Designing an antibody Fv against a Bursaphelenchus cystatin domain

The binder covers a largely hydrophobic surface on a cystatin domain-containing protein from Bursaphelenchus. This surface includes a valine-rich turn between two strands, the neighbouring strands with an exposed phenylalanine, a short helical stretch bearing a tryptophan, and part of the N-terminal loop. All structures and binding effects here are computed, not measured, and may be mistaken.

The target, possibly one domain of a longer protein: MVGGAMCGGYTEQDPNSAEFKPWVEKAVHNYNKQANHANLHRLVKVHSLHTQVVAGTNYKIKFDVGETNKKNNGNEQINGDEDVSNVKTVTAVIFHQPWTNTEEYKFE

The starting Fv: VH: EVKLEESGGGLVQPGGSMKLSCVASRFTDDVILYNWVRQSPEKGLEWVAQILIESFGSATHYAESVKGRFTISRDDSKSSVYLQMNNLRAEDTGIYYCTGNNFDNWGQGTLVTVSA VL: DIVMTQAAPSVPVTPGESVSISCRSSKSFSLMPNPDELYWFLQRPGQSPQLLIYRVSNRASGVPDRFSGSGSGTAFTLRISRVEAEDVGVYYCMQLLEKQFTFGAGTKLELK

Co-folded model of the target and the binder:
């Protein structure tokens, strides 16, 4: 479990709770914001959400996304019921430090 | 476990320069930021600077007392974090620690003495 | 800047006693977007600081449950029940509420 006195390891959280569901939504939104996706992807399933205390909060969210037929051009929106193809699993890592107004995303 | 080891401290005259190093046994995904914190009898513990991992743009933040004089940097190929200190003042004297994440892992410190 | 004040510079104890160490903030944490970023550290003689408590009340990994933290607003407390000889050292509080992270001046726990 703990090596070298590291604290604030990842703690599992309920991704459907009022506190954490917005972070799942932000993860999917920022996944679509990557300019190299021609079509919008929507959330299919959330597998897990973990948090880590890091002078701020680091979120690690594992979820499935599916490609919709809606274009990723700023003019269309996900409703949540679109037909999907090419479902794949993505892990988002999000660093949030409120006092510096920092919110950084990476996808694995 | 990740071990942190600072080096590069010593005696320096006011106005001089010095570069500190912090070597981590390895960089990992779980340590997303590093800090420098210094300690002196006069001022106690003081946070100095912070740098994020490369995948978050290696963004930096500094204490007001060191802005413009100190530069934090990193070299991922060497698992190292650095603190370049310029235009040193007597009040910069202290033990300098490298820490990760939420200050949950500290090196042993390296002593910097700024004295004429 | 937020000033963190630890009014007692030293507290003598006998092993087995319980003690409390106070930390006060010049600005209410309740006014901040991240109102629980209060941390406690122990620095044993000749050693680096060690994180004990993060976000007011959460024990760091490997920290015995005789250590507990509490508080809100401007007043925070670290409680050590049944003090042991290994608990000797200087205890610091720290805030991460604004860009300038600041520490208290420390409270030294000494054996009588």
């Amino acid at each position: 479990m703990v090596g070298g006195a590291m604290c604030g390891g990842y703690t599992e959280q309920d991704p459907n709770s009022a506190e954490f569901k917005p972070w799942v939504e932000k993860a999917v939104h920022n996944y679509n914001k990557q300019a190299n996706h021609a079509n919008l992807h929507r959330l299919v399933k959330v597998h897990s959400l973990h948090t880590q205390v890091v002078a701020g909060t680091n979120y690690k969210i594992k979820f499935d996304v599916g490609e919709t037929n809606k274009k990723n051009n700023g003019n269309e929106q996900i409703n949540g019921d679109e037909d999907v193809s090419n479902v794949k699993t993505v892990t988002a890592v999000i660093f949030h430090q409120p006092w510096t107004n920092t919110e950084e995303y990476k996808f694995e | 476990e990740v071990k942190l080891e600072e080096s590069g401290g010593g005696l320096v005259q006011p106005g001089g320069s010095m570069k500190l190093s912090c070597v981590a046994s390895r960089f990992t995904d779980d340590v997303i930021l590093y800090n420098w914190v210094r300690q002196s009898p006069e001022k106690g513990l003081e946070w100095v600077a912070q740098i994020l991992i490369e995948s978050f743009g290696s963004a930096t933040h500094y204490a007001e007392s060191v802005k413009g004089r100190f530069t934090i940097s990193r070299d991922d190929s060497k698992s190292s974090v650095y603190l370049q200190m310029n235009n040193l003042r007597a009040e910069d004297t202290g033990i300098y620690y490298c820490t990760g994440n939420n200050f949950d892992n500290w090196g042993q410190g390296t002593l910097v003495t700024v004295s004429a | 800047d937020i000033v963190m004040t630890q009014a007692a510079p030293s507290v003598p104890v006998t092993p087995g006693e319980s003690v409390s160490i106070s930390c006060r903030s010049s600005k209410s944490f309740s006014l901040m977007p991240n109102p629980d970023e209060l941390y406690w550290f122990l620095q044993r003689p000749g050693q680096s600081p060690q994180l004990l408590i993060y976000r007011v009340s959460n024990r760091a990994s490997g920290v015995p449950d005789r250590f507990s933290g509490s508080g809100s607003g401007t007043a925070f407390t670290l409680r050590i029940s049944r003090v042991e000889a290994e608990d000797v050292g200087v205890y610091y509080c720290m805030q991460l509420l604004e860009k300038q992270f600041t520490f208290g001046a420390g409270t030294k726990l000494e054996l009588k």

Residues are numbered sequentially along each chain, not by an antibody scheme. Binder residues carry VH or VL, and all others belong to the target. Each variant is compared with the parent, the best design so far.

At the start, the turn around Val53, Val54 and Ala55 meets both antibody chains, with VL Arg55 hydrogen bonding to Thr57 and the Gly56 backbone. VH Ile32, Leu33, Leu52 and Phe56 gather around target Phe95, while VL CDR1 and CDR3 meet target Trp99.

The first variant combines VH N101T with VL N34F and scores far below the parent. In the parent, VH Asn101 in CDR3 lies against Val54, and VL Asn34 in CDR1 against Trp99. A branched threonine and a bulky phenylalanine might crowd these sites, but the variant has no reliable modelled placement, so neither can be singled out.

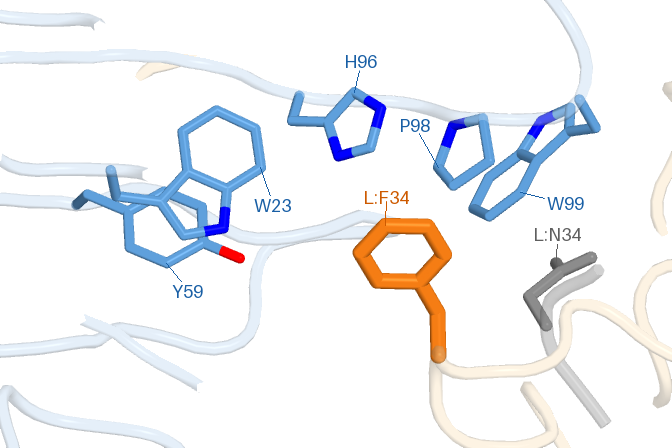
VL N34F near target Trp23, His96, Pro98 and Trp99, with the variant laid onto the parent's pose; in close-ups the old side chain is gray, the new one orange and the target blue. In every panel, a dashed line is a polar contact in that particular model; the text follows the consensus of the predictions, so the two can differ.

VH S55L with VL A60W is predicted to be harmful. VH Ser55 in CDR2 only grazes Lys106, and VL Ala60 in CDR2 rests against Cys7. Both replacements add hydrophobic bulk, which needs room to be useful. The binding arrangement becomes uncertain, leaving the cause open.

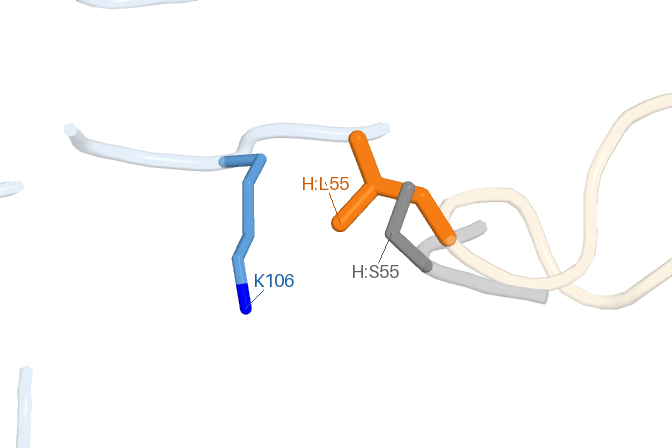
VH S55L beside target Lys106.

With VL M32P and VL K99G, predicted affinity falls. VL Met32 in CDR1 has no lasting target contact, and VL Lys99 in CDR3 just brushes Trp99 and Thr100. Proline restricts a backbone and glycine loosens it, so altered loop shapes are a possibility, though no dependable complex emerges to show this.

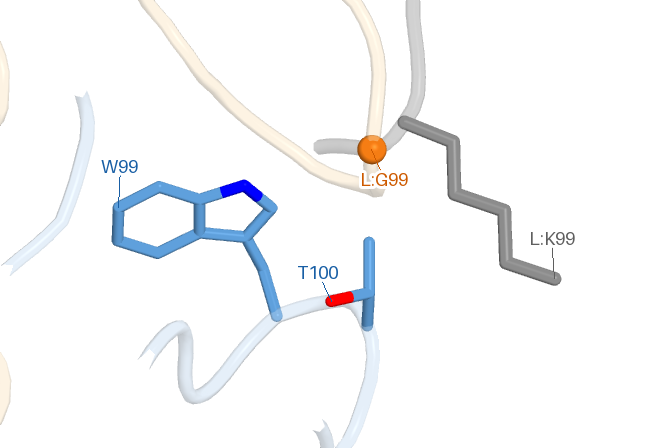
VL K99G near target Trp99 and Thr100.

Pairing VH D30Y with VL Y54L is expected to hurt. VH Asp30 in CDR1 hydrogen bonds to Gln52 through its backbone, which tyrosine could in principle also do. VL Tyr54, a framework residue, covers Val53, and leucine offers a smaller surface than its flat ring. Where this variant sits is unclear, so the new contacts are unknown.

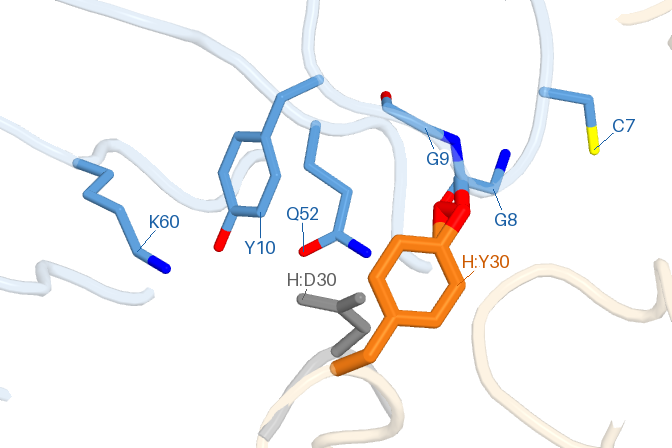
VH D30Y with target Cys7 to Tyr10, Gln52 and Lys60.

The variant carrying VH N101G and VL K99V is predicted to bind more weakly. Glycine removes the VH side chain that meets Val54, while valine puts a branched hydrophobic group in VL CDR3, near Trp99. Without a trustworthy model of the complex, the effects cannot be separated.

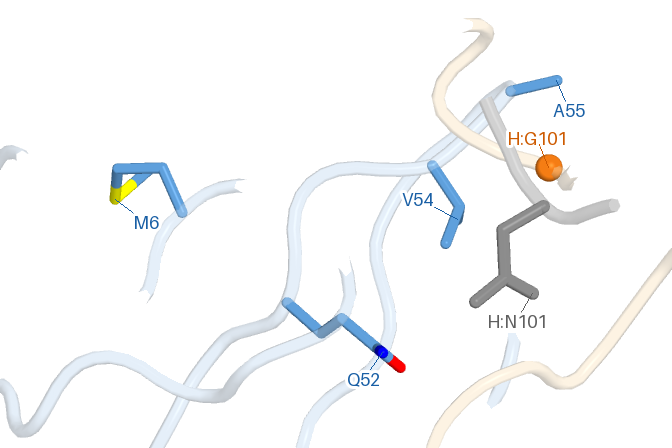
VH N101G near target Gln52, Val54 and Ala55.

VL F101I, on its own, scores above the parent. This CDR3 position touches Trp99 both before and after. With isoleucine there, VH Trp47 and VH Gln50 also reach Trp99, and VH Ser55 settles against Lys106. Contacts are lost between VL Asn34 and Trp99, VH Leu33 and Ala55, and VH Asn102 and Val54. The smaller hydrophobic side chain probably lets the target's tryptophan sit better between the two chains. This variant becomes the parent.

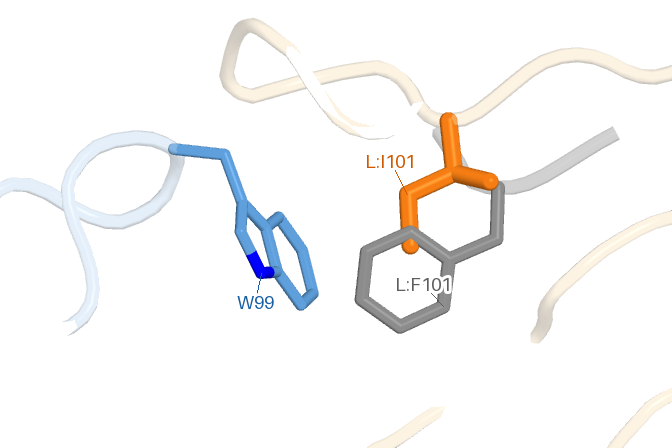
VL F101I beside target Trp99.

Combining VH S55M with VH F103W makes predicted affinity fall sharply. In this parent, VH Ser55 hydrogen bonds to Lys106, which methionine's side chain cannot do in the same way. VH Phe103 in CDR3 hardly reaches Ala55, and tryptophan would need more space there. No convincing placement is found, so these remain possible causes.

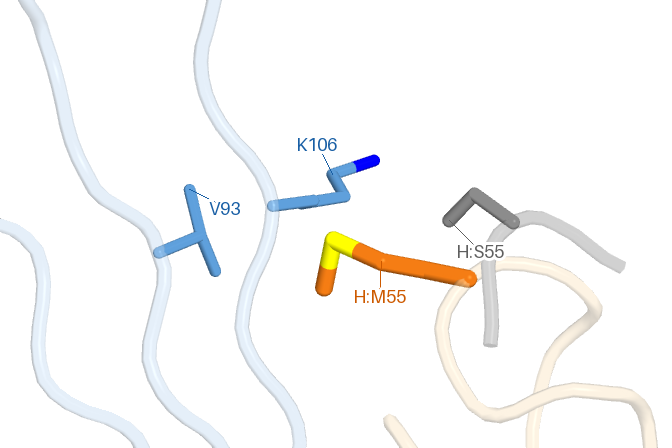
VH S55M near target Val93 and Lys106, with the variant laid onto the parent's pose.

VH D30Y together with VH L52S scores far below the parent. Besides changing the residue that bonds to Gln52, this shrinks VH Leu52 in CDR2, part of the cover over Phe95. A small polar serine is a poor substitute against an aromatic ring, but the modelled complex is too uncertain to assign blame.

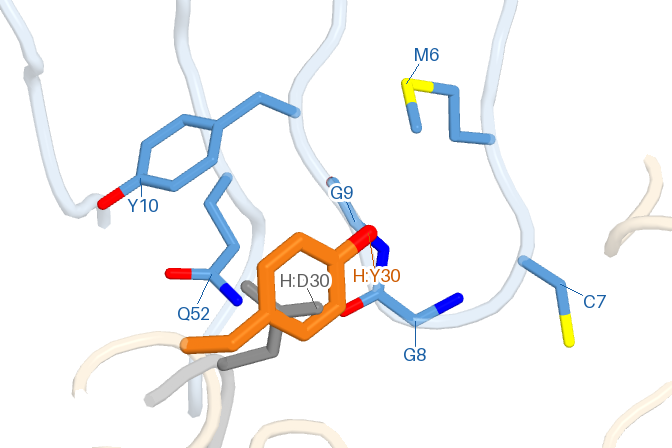
VH D30Y with target Met6 to Tyr10 and Gln52.

VH N102V with VL R55F is predicted to be very harmful. The new side chains, in VH CDR3 and VL CDR2, still touch Val53. However, the hydrogen bond from VH Asn102 to the Ala55 backbone is gone, as are those from VL Arg55 to Gly56 and Thr57. Even a hydrophobic turn has polar groups that need partners, and leaving them unpaired plausibly contributes to the loss.

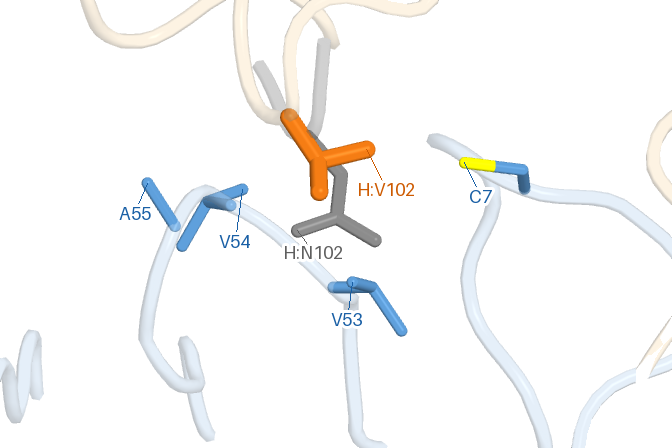
VH N102V near target Cys7, Val53, Val54 and Ala55.

The single replacement VL L96M is expected to hurt. Like leucine, methionine at this CDR3 position touches both Ala55 and Trp99. Yet the binder shifts: VH Trp47 and VH Gln50 leave Trp99, and VH Ser55 no longer rests against Lys106. In this parent, the longer side chain seems to disturb the fit gained with VL Ile101.

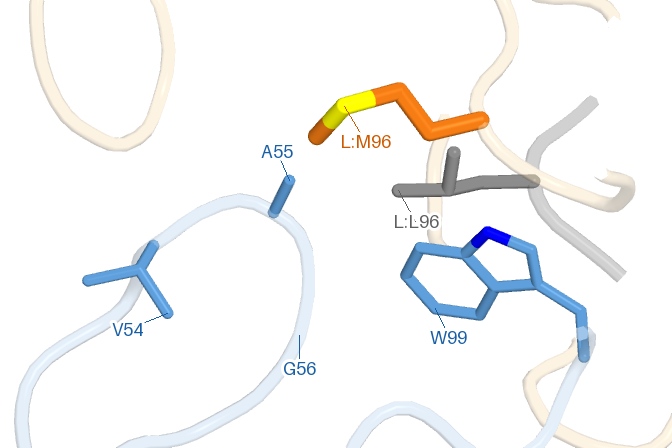
VL L96M with target Val54, Ala55, Gly56 and Trp99.

VH S55M alone is predicted to bind much more weakly. Methionine reaches Val93 and keeps touching Lys106, but gives up serine's hydrogen bond. VH Leu33 and VH Asn102 regain their contacts with the turn, and VL Pro33 meets Pro98. Meanwhile VH Trp47 and VH Gln50 lose Trp99, and VH Asn102 loses its bond to Ala55. Here the added reach apparently costs more elsewhere than it earns locally.

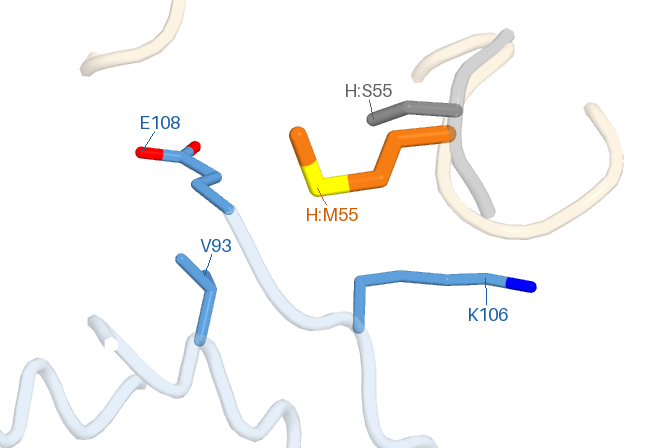
VH S55M near target Val93, Lys106 and Glu108.

With VL N34E and VL K99R, predicted affinity drops steeply. In the parent, VL Asn34 lies against Pro98, and VL Lys99 shares a backbone-to-backbone hydrogen bond with Trp99. The variant is modelled in a different orientation, where the glutamate has no steady partner and the arginine bonds to Asn69, Ser85 and Asn86. These new bonds belong to another patch of the target and do not signal a better fit.

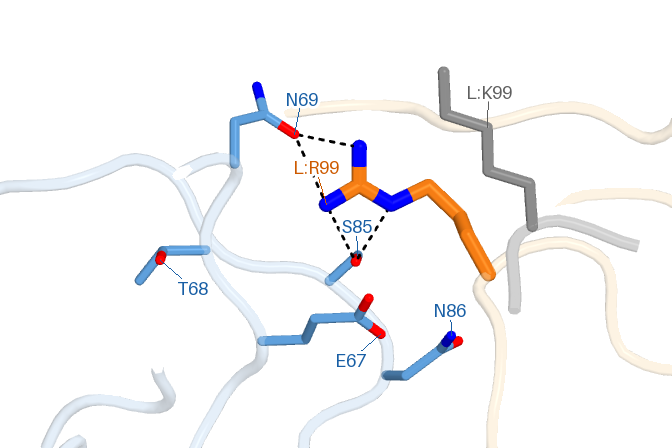
VL K99R near target Asn69, Ser85 and Asn86, with the parent laid onto the new pose.

VL A60I plus VL L96Q is expected to hurt badly. Isoleucine reaches Ala5 and Cys7, where alanine now only skims Met6. Glutamine keeps leucine's contact with Trp99 but not with Ala55. VH Leu33 and VH Asn102 gain contacts with the turn, yet VH Trp47 and VH Gln50 lose Trp99, and VH Ser55 loses its bond to Lys106. A polar amide may suit the hydrophobic gap poorly, though its effect is not isolated.

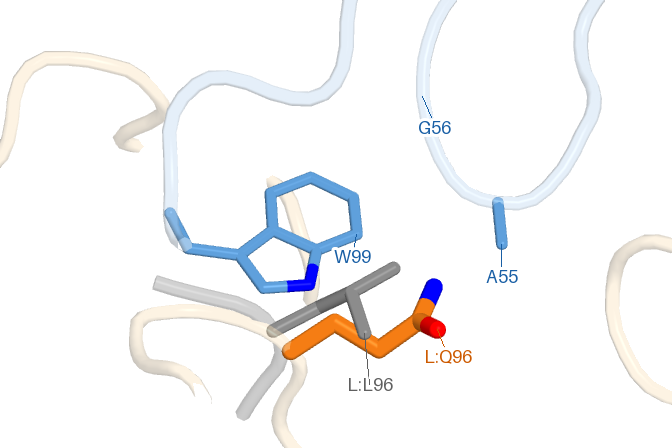
VL L96Q with target Ala55, Gly56 and Trp99.

For VH N102A with VL K99N, predicted affinity rises. Alanine still touches Val53, although asparagine's hydrogen bond to Ala55 disappears. The new VL asparagine keeps the backbone bond to Trp99 while removing a long, charged side chain. The contacts do not explain the gain, but they suggest that the bond to Ala55 is dispensable. Both replacements enter the parent.

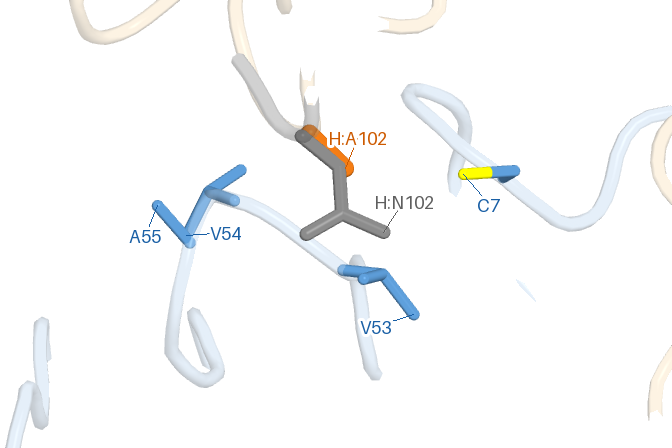
VH N102A near target Cys7, Val53, Val54 and Ala55.

VH S55M and VL L96M together score above this parent. VH Met55 trades serine's hydrogen bond for nonpolar contact with Val93 and Lys106, and VL Met96 still spans Ala55 and Trp99. Each was predicted to be harmful alone in the previous parent, but now VH Trp47 and VH Gln50 stay on Trp99. The difference may come from the pairing, from VH Ala102 and VL Asn99, or from both. The two methionines are carried forward.

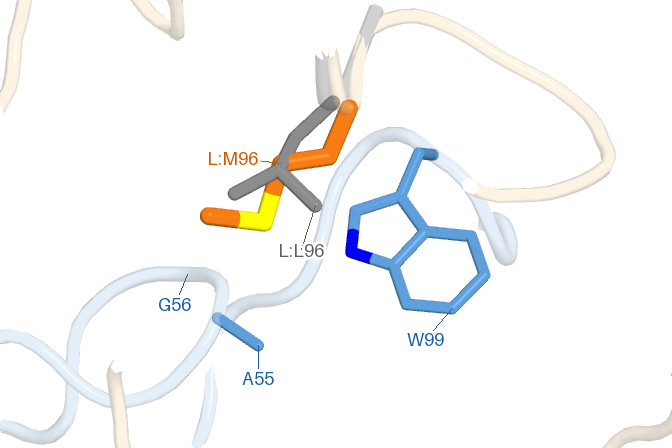
VL L96M beside target Ala55, Gly56 and Trp99.

VH N101G with VL N34D is predicted to be strongly harmful. By now VH Asn101 touches Gly8 and Val54, hydrogen bonds to the Gly8 backbone, and pairs its own backbone with that of Ala55. Glycine removes the side chain, while aspartate puts a charge where VL Asn34 meets the nonpolar Pro98. The variant cannot be placed with confidence, so either change could be responsible.

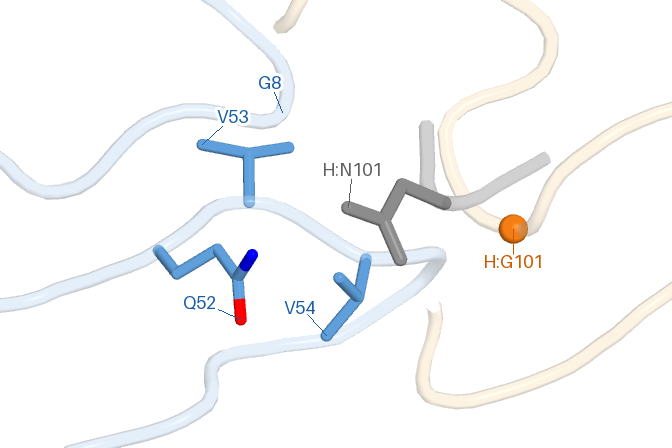
VH N101G near target Gly8, Gln52, Val53 and Val54.

The combination of VH F56S and VL N34W scores far below the parent. VH Phe56 in CDR2 spreads across Val93, Phe95, Glu104 and Lys106, whereas serine makes no lasting contact. The new tryptophan reaches Trp23 and His96 as well as Pro98, but the binder shifts. VH Leu33 leaves Val54, VH Trp47 leaves Trp99, and VH Asn101 loses its backbone bond to Ala55. Losing the ring, adding bulk across the interface, or both could unseat it.

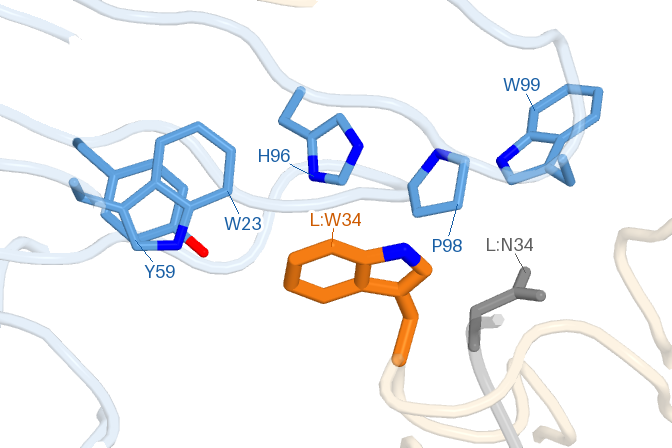
VL N34W with target Trp23, Tyr59, His96, Pro98 and Trp99.

VH N101G with VL S61T is predicted to be harmless, scoring about level with the parent. Glycine loses the contacts with Gly8 and Val54 but keeps the backbone bond to Ala55. Threonine in VL CDR2 brushes Ala5, Met6 and Cys7, where serine had no steady contact. VL Tyr39 gains Val53, and VH Leu33 loses Val54. The VH Asn101 side chain thus appears dispensable here, which casts suspicion on VL N34D in the earlier pairing, although threonine may be compensating. The parent is retained.

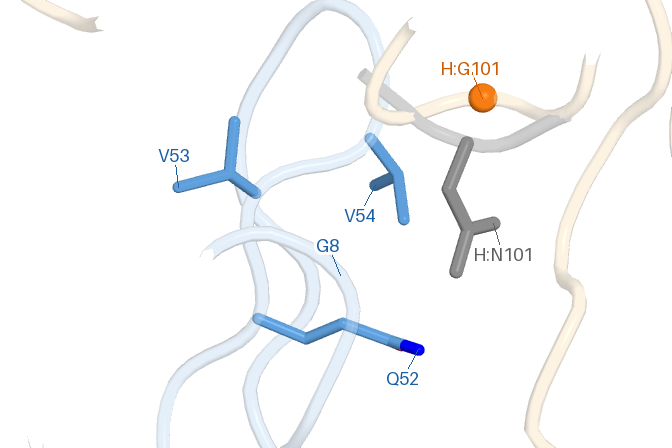
VH N101G with target Gly8 and Gln52 to Val54.

The best design carries VH S55M and N102A with VL L96M, K99N and F101I. It is predicted to bind far more tightly than the starting Fv, with moderate confidence in the modelled interface.

Its sequence: VH: EVKLEESGGGLVQPGGSMKLSCVASRFTDDVILYNWVRQSPEKGLEWVAQILIEMFGSATHYAESVKGRFTISRDDSKSSVYLQMNNLRAEDTGIYYCTGNAFDNWGQGTLVTVSA VL: DIVMTQAAPSVPVTPGESVSISCRSSKSFSLMPNPDELYWFLQRPGQSPQLLIYRVSNRASGVPDRFSGSGSGTAFTLRISRVEAEDVGVYYCMQMLENQITFGAGTKLELK

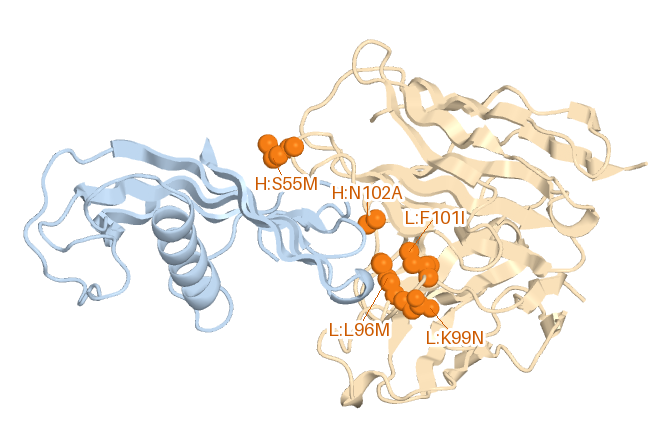
The whole final complex, with the target pale blue, the binder pale orange and side chains that differ from the start as orange spheres.

The predictions favor a binder that encloses target Trp99 between its chains. Isoleucine is preferred to phenylalanine at VL 101, and VL 96 appears to need a hydrophobic side chain spanning Ala55 and Trp99. VH Trp47 and VH Gln50 complete this site, and variants that pull them away from Trp99 score lower. VL Asn99 adds a backbone hydrogen bond.

Around target Phe95, the predictions favor keeping the hydrophobic cover of VH Ile32, Leu33, Leu52 and Phe56. Methionine at VH 55 extends it toward Val93, but is favored only alongside the other retained replacements. At the Val53 to Gly56 turn, the preferred design combines nonpolar contact from VH Ala102 and VL Tyr54 with hydrogen bonds from VL Arg55 and the backbone of VH 101.

The changes to avoid are mostly inferred from paired replacements, so they are less certain. They include charge or bulk at VL 34, larger side chains at VL 60, serine in the cover over Phe95, and loss of VL Arg55. New local contacts are not enough: the predictions favor replacements that leave the tryptophan site, the turn and the strand face engaged together.